# Replacements in an antibody against a DUF6869 protein

The target is a DUF6869 domain-containing protein from Planctomycetia.

Target sequence: MNFTSQPEDQWRFILAAVAQAASDAELTHIAGGPVEHLLGHHRASRIDHVELNAAANPKFARMLSSVCKHMMSDDVWARVQALQARSDGSPAAEASR

Starting antibody Fv, numbered sequentially along each chain: VH: EVQLQQSGAELVKAGASVKLSCPASGLSANESTNHWVKQRPEQGLEWIGRIIPSTGSTKFDPKFQGKATITADTSSNTAYLQLSSLTSEDTAVYYCARLDYYYRMYWGQGTTLTVSS VL: DIQMTQSSSSFSVSLGDRVTITCKATEDLYGYVAWYQQKPGSAPRLLISGASTLQTGVPSRFSGSGSGKDYTLSITSLQTEDVATYYCQQYDDLPFTFGGGTKLEIK

In silico complex, binder last:
């Protein structure tokens, strides 16, 4: 899925979509679609705002638990994994349980 | 209404350290990334670094590694820039800026630092 | 690191002119470009974000465009208050970087 709109428009869309999501399935679609696209095709400054929102918004943090490494740099992915561990208590380690 | 009201001008001896402050209102530290920018007299703008106050994460331009330290106090809604081992090259105006959730940027008025010998 | 180059350090201009300031990046920016106006003694004023989004309170004679590595700021009827130094900035990747600035001077 290629999301070619202006980057600030992509970000506003993501925030609105998370706010409007009524199910975990919708959050998973947001994670696997526009969020993975944003983090995979744009550079490190985007992860800063993902971190800001995850710290302030539990629903946004819950959406992040469904984000997979897709075209992200190792540095961006490591930061995503750190956020996932904070919000749901260790996504990689908890997944082995 | 977002306002970044930077601390007043500083005159500091070469070799010393200085800590500049940027208290803000209308935008919480937890809702922003906090950036510092240097501008020497008659020169362009140089990005120094940023902090994400909610996590404490910092990033610097390599030119400022070892020169600059950036901190934030979320309870006072204030970001700080500390400069060490001051030389005449550090004489400049220092701006703080914040990026909010929506990538809107807000600038302080600048703090003039003069390094004397 | 992404470098931003403004090809001219200054322009001599007349009131009413159309002025175009260009900025070239060393890597594709995907529209993460801002343009600033700075007058002596003042902080930079954000004019344009996202390459083309005019900020609230900025006159409509200012516009921004571009994609990839090449971005422009245009002023379509220069006014006296537009005499300033203009900077482009990329905010796609850290460290953020500015162009060297372009000063507009009245002939």

All structures, and all judgments of whether binding rises, falls or holds, are computed rather than measured.

## Trial 1: heavy-chain N30→T

Problem: Is this replacement likely to strengthen binding?

Solution: No, it is predicted to be neutral. Either side chain at this CDR-H1 position only grazes target L52. The starting antibody remains the working design.

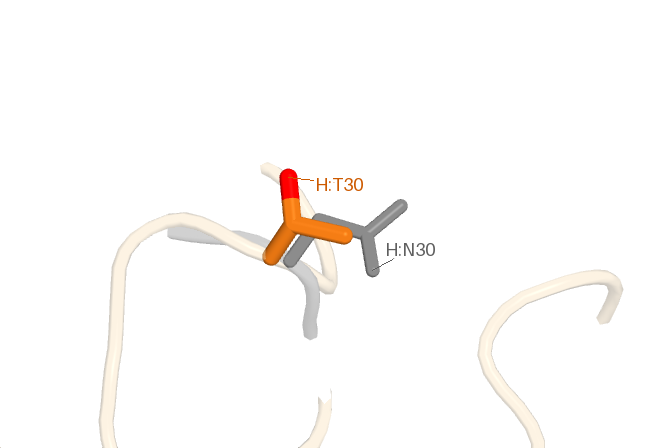
Heavy-chain N30→T, old side chain gray and new orange, with no target residue (otherwise blue) near enough to draw. Only one of the repeated predictions is pictured each time, with dashes for its possible hydrogen bonds; only those that persist from model to model count as bonds in the text.

## Trial 2: heavy-chain Y101→L

Problem: Which is predicted to bind more tightly, this variant or the working design?

Solution: The variant, which is carried forward. Like tyrosine, this CDR-H3 leucine rests against target L52 and N53 and hydrogen-bonds through its backbone to target W11. It adds a backbone bond to target N53, while heavy-chain T33 meets target H49. The smaller residue may let the loop settle closer.

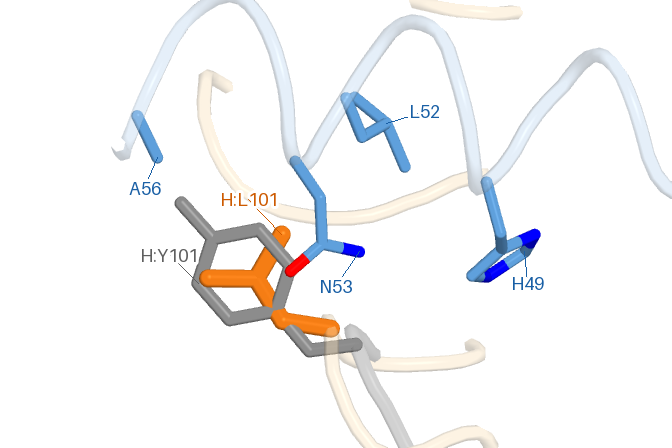
Heavy-chain Y101→L with target H49, L52, N53 and A56.

## Trial 3: heavy-chain T33→I, S57→N and L99→F

Problem: Say whether these replacements raise predicted binding.

Solution: They do, and all are kept. In CDR-H1, I33 covers target D48, H49 and L52, where threonine reaches only H49. In CDR-H2, N57 hydrogen-bonds to target E51, whereas serine has no lasting partner. F99, like leucine, lies against target H49.

Heavy-chain I52 and T55 also engage target E51. Broader packing and new polar contacts plausibly outweigh the loss of CDR-H3 backbone bonds to target H49 and N53, though no single replacement can be credited.

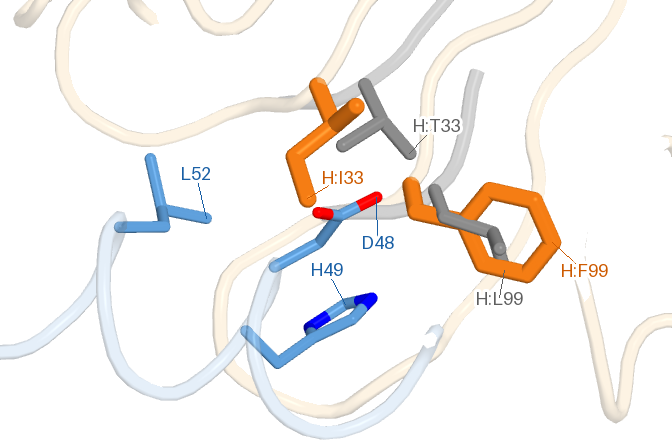
Heavy-chain T33→I and L99→F with target D48, H49 and L52.

## Trial 4: heavy-chain S54→G and L101→N

Problem: Rate this pair as positive, negative or null for affinity.

Solution: Positive, by prediction, so both join the working design. N101 trades leucine's packing against target L52 and N53 for contact with L15 and a hydrogen bond to N53, a natural partner for an amide. Position 54 stays marginal, but neighboring heavy-chain P53 now meets target L52, perhaps because glycine relaxes the loop. Either replacement could be responsible.

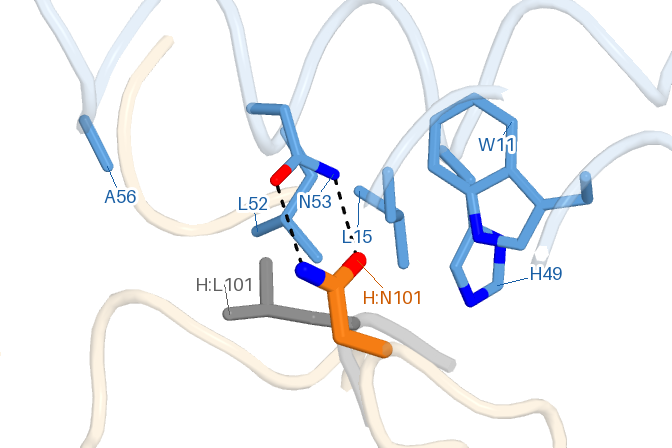
Heavy-chain L101→N with target W11, L15, H49, L52, N53 and A56.

## Trial 5: heavy-chain I52→N, light-chain Y91→Q and D93→Q

Problem: True or false: these replacements would boost affinity.

Solution: False; predicted affinity falls sharply, and they are dropped. Heavy-chain N52 substitutes hydrogen bonds to target D48 and E51 for isoleucine's packing across D48, E51 and L52, while heavy-chain T55 and N57 lose their bonds to E51. In CDR-L3, Q91 gives up target E8, and Q93 loosens from target R43 and S45. The new polar contacts apparently cannot repay these combined losses.

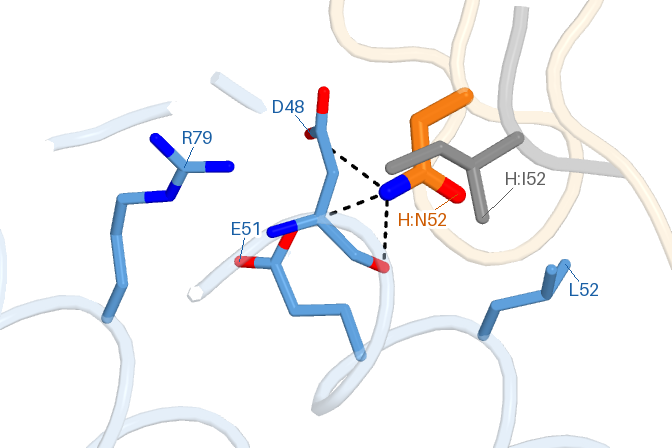
Heavy-chain I52→N with target D48, E51, L52 and R79.

## Trial 6: light-chain T53→S

Problem: Is serine here likely to strengthen binding?

Solution: No, the prediction is neutral, and T53 stays. Threonine's hydrogen bond to target Q6 fades to a glancing touch, suggesting that this CDR-L2 bond contributes little.

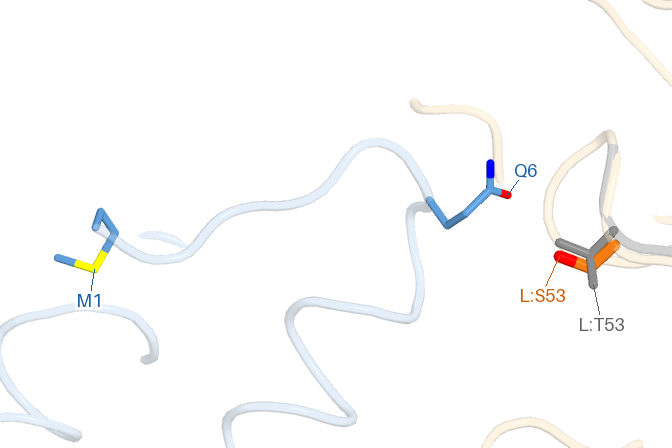
Light-chain T53→S with target M1 and Q6.

## Trial 7: heavy-chain N30→M and N57→H

Problem: Compare this variant with the working design: which is expected to bind more tightly?

Solution: Neither; they look equivalent, so the working design stands. M30 settles against target A55 and A56, where asparagine hardly reaches the surface. H57 shifts its hydrogen bonding and packing from target E51 to R79, possibly an even exchange.

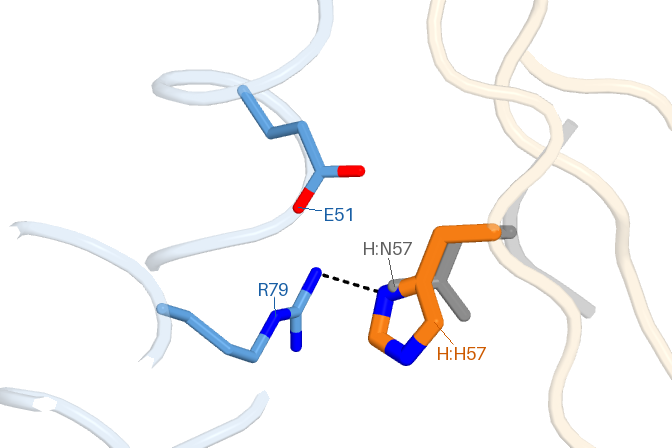
Heavy-chain N57→H with target E51 and R79.

## Trial 8: light-chain S52→F

Problem: Say whether this replacement raises binding.

Solution: It doesn't; computed binding is flat, and S52 stays. A hydrogen bond to target Q6 gives way to ring packing against target T4. This stretch near the target's N-terminus seems undemanding.

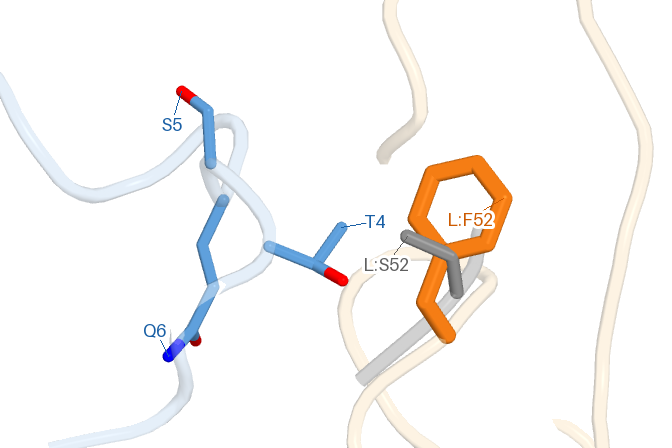
Light-chain S52→F with target T4, S5 and Q6.

## Trial 9: heavy-chain Y103→N and light-chain D93→E

Problem: Is this pair positive, negative or null for affinity?

Solution: Negative, as modelled, and it is discarded. Heavy-chain Y103 spreads over target E8, W11, R46 and H49, hydrogen-bonding to R46 and H49; asparagine retains only the bond to H49. Light-chain E93 gains a salt bridge to target R43 but loses its bond to the target S45 backbone. Removing the broad aromatic surface is the likelier cause, although it is not tested alone.

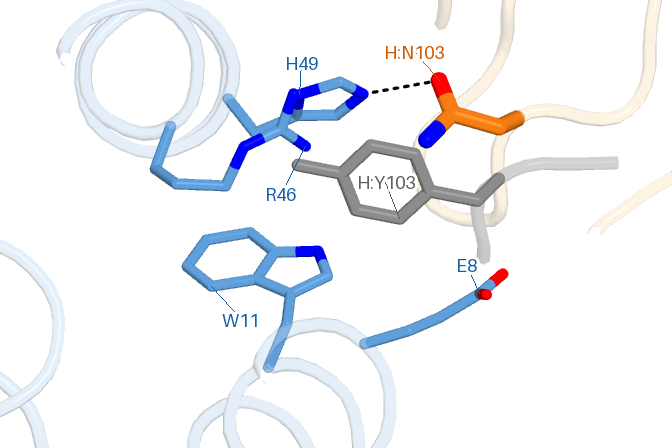
Heavy-chain Y103→N with target E8, W11, R46 and H49.

## Trial 10: heavy-chain N101→I, light-chain Y30→F and G31→S

Problem: True or false: this combination would increase affinity.

Solution: False; computed affinity drops steeply, and nothing is kept. Heavy-chain I101 contacts target L52 instead of L15 and loses the hydrogen bond to N53, which its hydrocarbon side chain cannot supply. Light-chain F30 slips off target H42, while S31 presses against target P7. Heavy-chain F99 also leaves target H49, so the damage may be distributed.

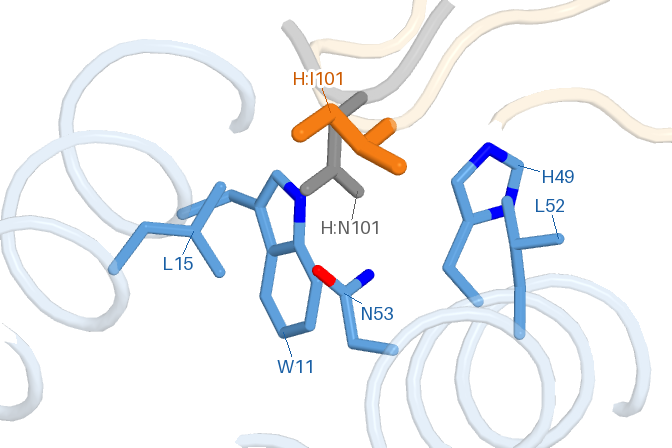
Heavy-chain N101→I with target W11, L15, H49, L52 and N53.

## Trial 11: heavy-chain I33→H

Problem: Is histidine here likely to strengthen binding?

Solution: No, it is predicted to weaken it greatly, so I33 stays. Histidine still covers target D48, H49 and L52 and even bonds to the D48 backbone, so local contacts do not explain the result. Light-chain contacts with target Q6, E8 and H42 are lost, hinting that the bulkier polar ring shifts how the antibody sits.

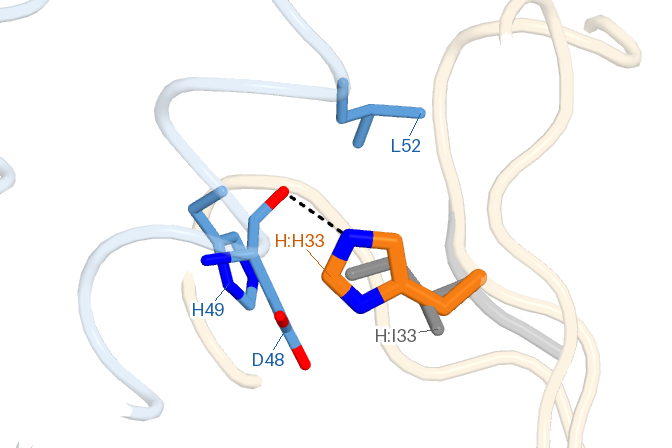
Heavy-chain I33→H with target D48, H49 and L52.

## Trial 12: heavy-chain N57→R

Problem: Which binds more tightly in the prediction, this variant or the working design?

Solution: Neither, and N57 is retained. Arginine turns the hydrogen bond with target E51 into a salt bridge but brings its positive charge near target R79. Attraction and repulsion may cancel.

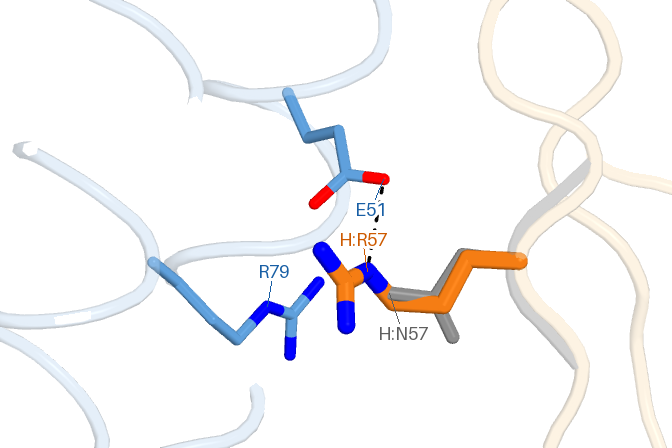
Heavy-chain N57→R with target E51 and R79.

## Trial 13: light-chain Y30→G, G31→D and S49→Y

Problem: Say whether these replacements raise binding.

Solution: They don't; predicted binding holds level, and none is adopted. G30 forfeits tyrosine's contact with target H42, while D31 sits more firmly against target P7. Framework position 49, previously just brushing target Q6, now lies against target E8 and hydrogen-bonds to R12. Gains and losses may balance.

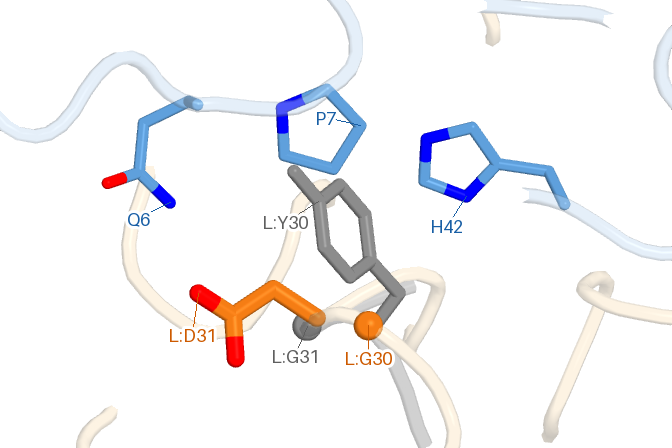
Light-chain Y30→G and G31→D with target Q6, P7 and H42.

## Trial 14: light-chain S49→K and S52→G

Problem: Rate this pair as positive, negative or null for affinity.

Solution: Null is the prediction, so both serines stay. K49 forms a salt bridge with target E8 but approaches the positive target R12, and G52 loses the bond to target Q6. Again, a neighboring like charge may blunt a new salt bridge.

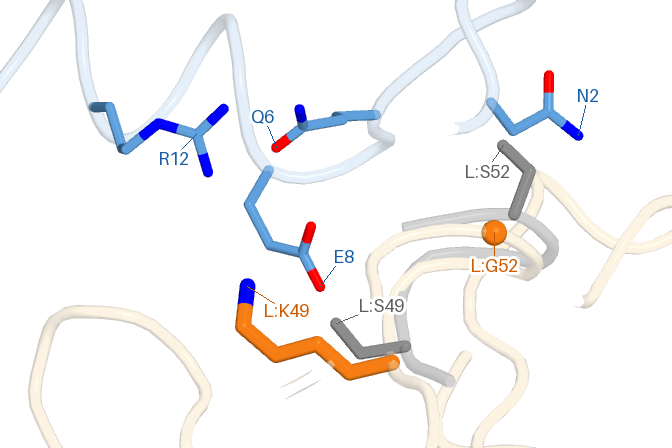
Light-chain S49→K and S52→G with target N2, Q6, E8 and R12.

## Trial 15: heavy-chain G54→S, light-chain G31→N and L54→W

Problem: True or false: these replacements would improve affinity.

Solution: False; modelled affinity is far lower, and they are set aside. Light-chain N31 gains a bond to the target S5 backbone and packing against P7, while light-chain position 54 stays out of steady contact. With serine restored at heavy-chain 54, heavy-chain P53 leaves target L52, and heavy-chain N101 loses target L15 and N53. Glycine may help seat these loops, though its effect is not isolated.

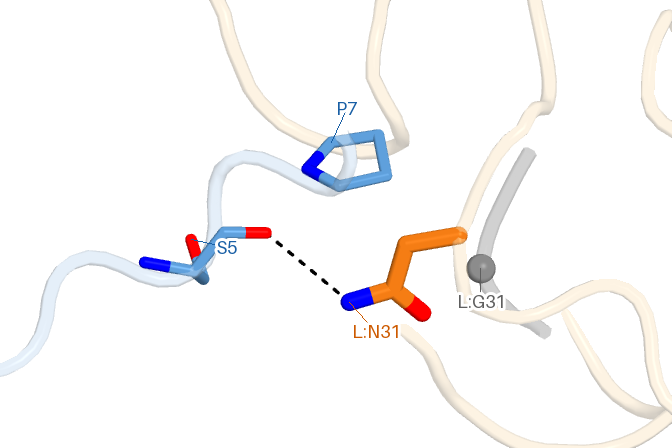
Light-chain G31→N with target S5 and P7.

## Trial 16: heavy-chain G54→Q and light-chain Y30→N

Problem: Is this pair likely to strengthen binding?

Solution: No, it is expected to be neutral and is not kept. Heavy-chain Q54 gains packing against target A55, while light-chain N30 only skims target H42. Heavy-chain P53 again leaves target L52, so neither that contact nor glycine seems essential. Unlike in trial 15, heavy-chain N101 keeps its bond to target N53.

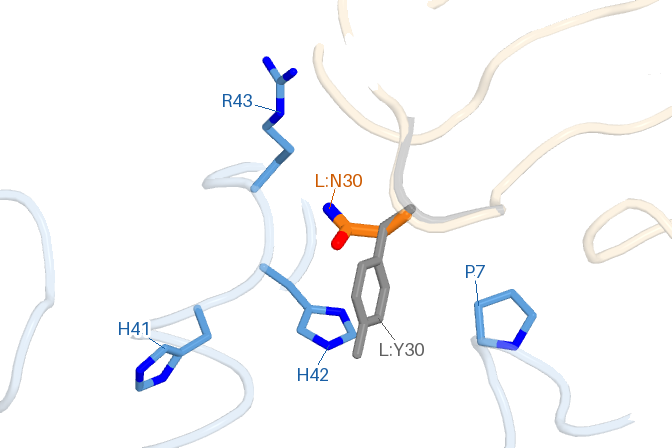
Light-chain Y30→N with target P7, H41, H42 and R43.

## Trial 17: heavy-chain Y102→G

Problem: Compare this variant with the working design: which has tighter predicted binding?

Solution: Neither; they look alike, and Y102 stays. Glycine loses the ring's contact with target L15 but hydrogen-bonds through its backbone to target R12. Either the ring matters little or the new bond compensates.

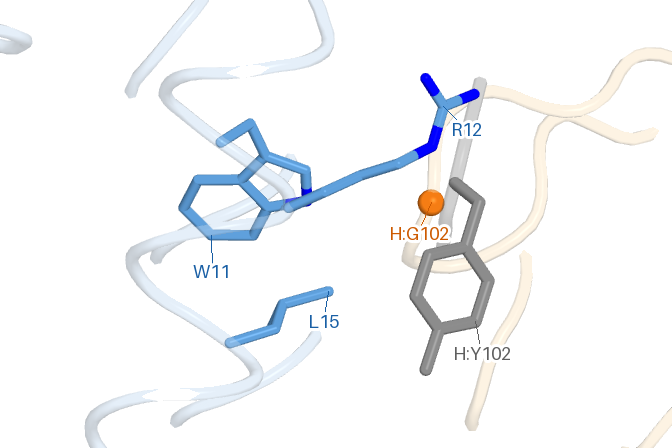
Heavy-chain Y102→G with target W11, R12 and L15.

## The final design

The best design, predicted to bind far better than the start, comes from trial 4 and carries heavy-chain T33→I, S54→G, S57→N, L99→F and Y101→N.

Final sequence: VH: EVQLQQSGAELVKAGASVKLSCPASGLSANESINHWVKQRPEQGLEWIGRIIPGTGNTKFDPKFQGKATITADTSSNTAYLQLSSLTSEDTAVYYCARFDNYYRMYWGQGTTLTVSS VL: DIQMTQSSSSFSVSLGDRVTITCKATEDLYGYVAWYQQKPGSAPRLLISGASTLQTGVPSRFSGSGSGKDYTLSITSLQTEDVATYYCQQYDDLPFTFGGGTKLEIK

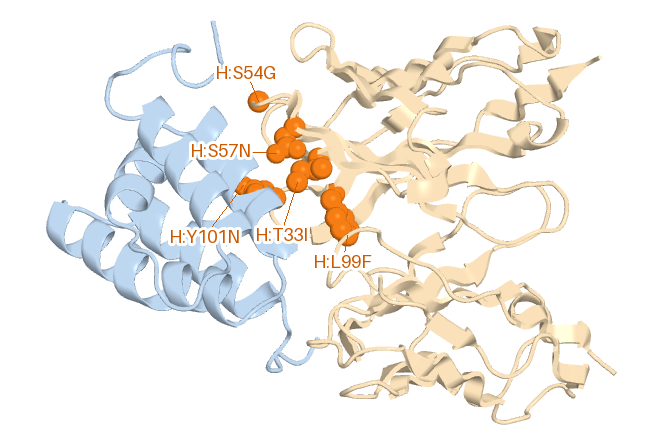
The final complex, target pale blue and binder pale orange, with side chains that differ from the start as orange spheres.

## What this target wants

The predictions favor nonpolar packing against the target helix bearing D48, H49 and L52, supplied by heavy-chain I33, I52 and F99. Of these, only position 33 is tested alone. They also favor polar partners for target E51 at heavy-chain 55 and 57, a small amide facing target N53 at heavy-chain 101, and a broad aromatic residue at heavy-chain 103. Light-chain Y32, Y91, D92 and D93 present rings and acidic groups to target P7, E8 and the H42–R46 stretch.

Heavy-chain 30, 57 and 102 and light-chain 49, 52 and 53 tolerate the replacements tried without benefit. The predictions argue against histidine at heavy-chain 33 and, less certainly, against stripping the packing from heavy-chain 52 or 103 or placing isoleucine at 101. Added positive charges bring no computed gain where the target's glutamates lie beside its arginines.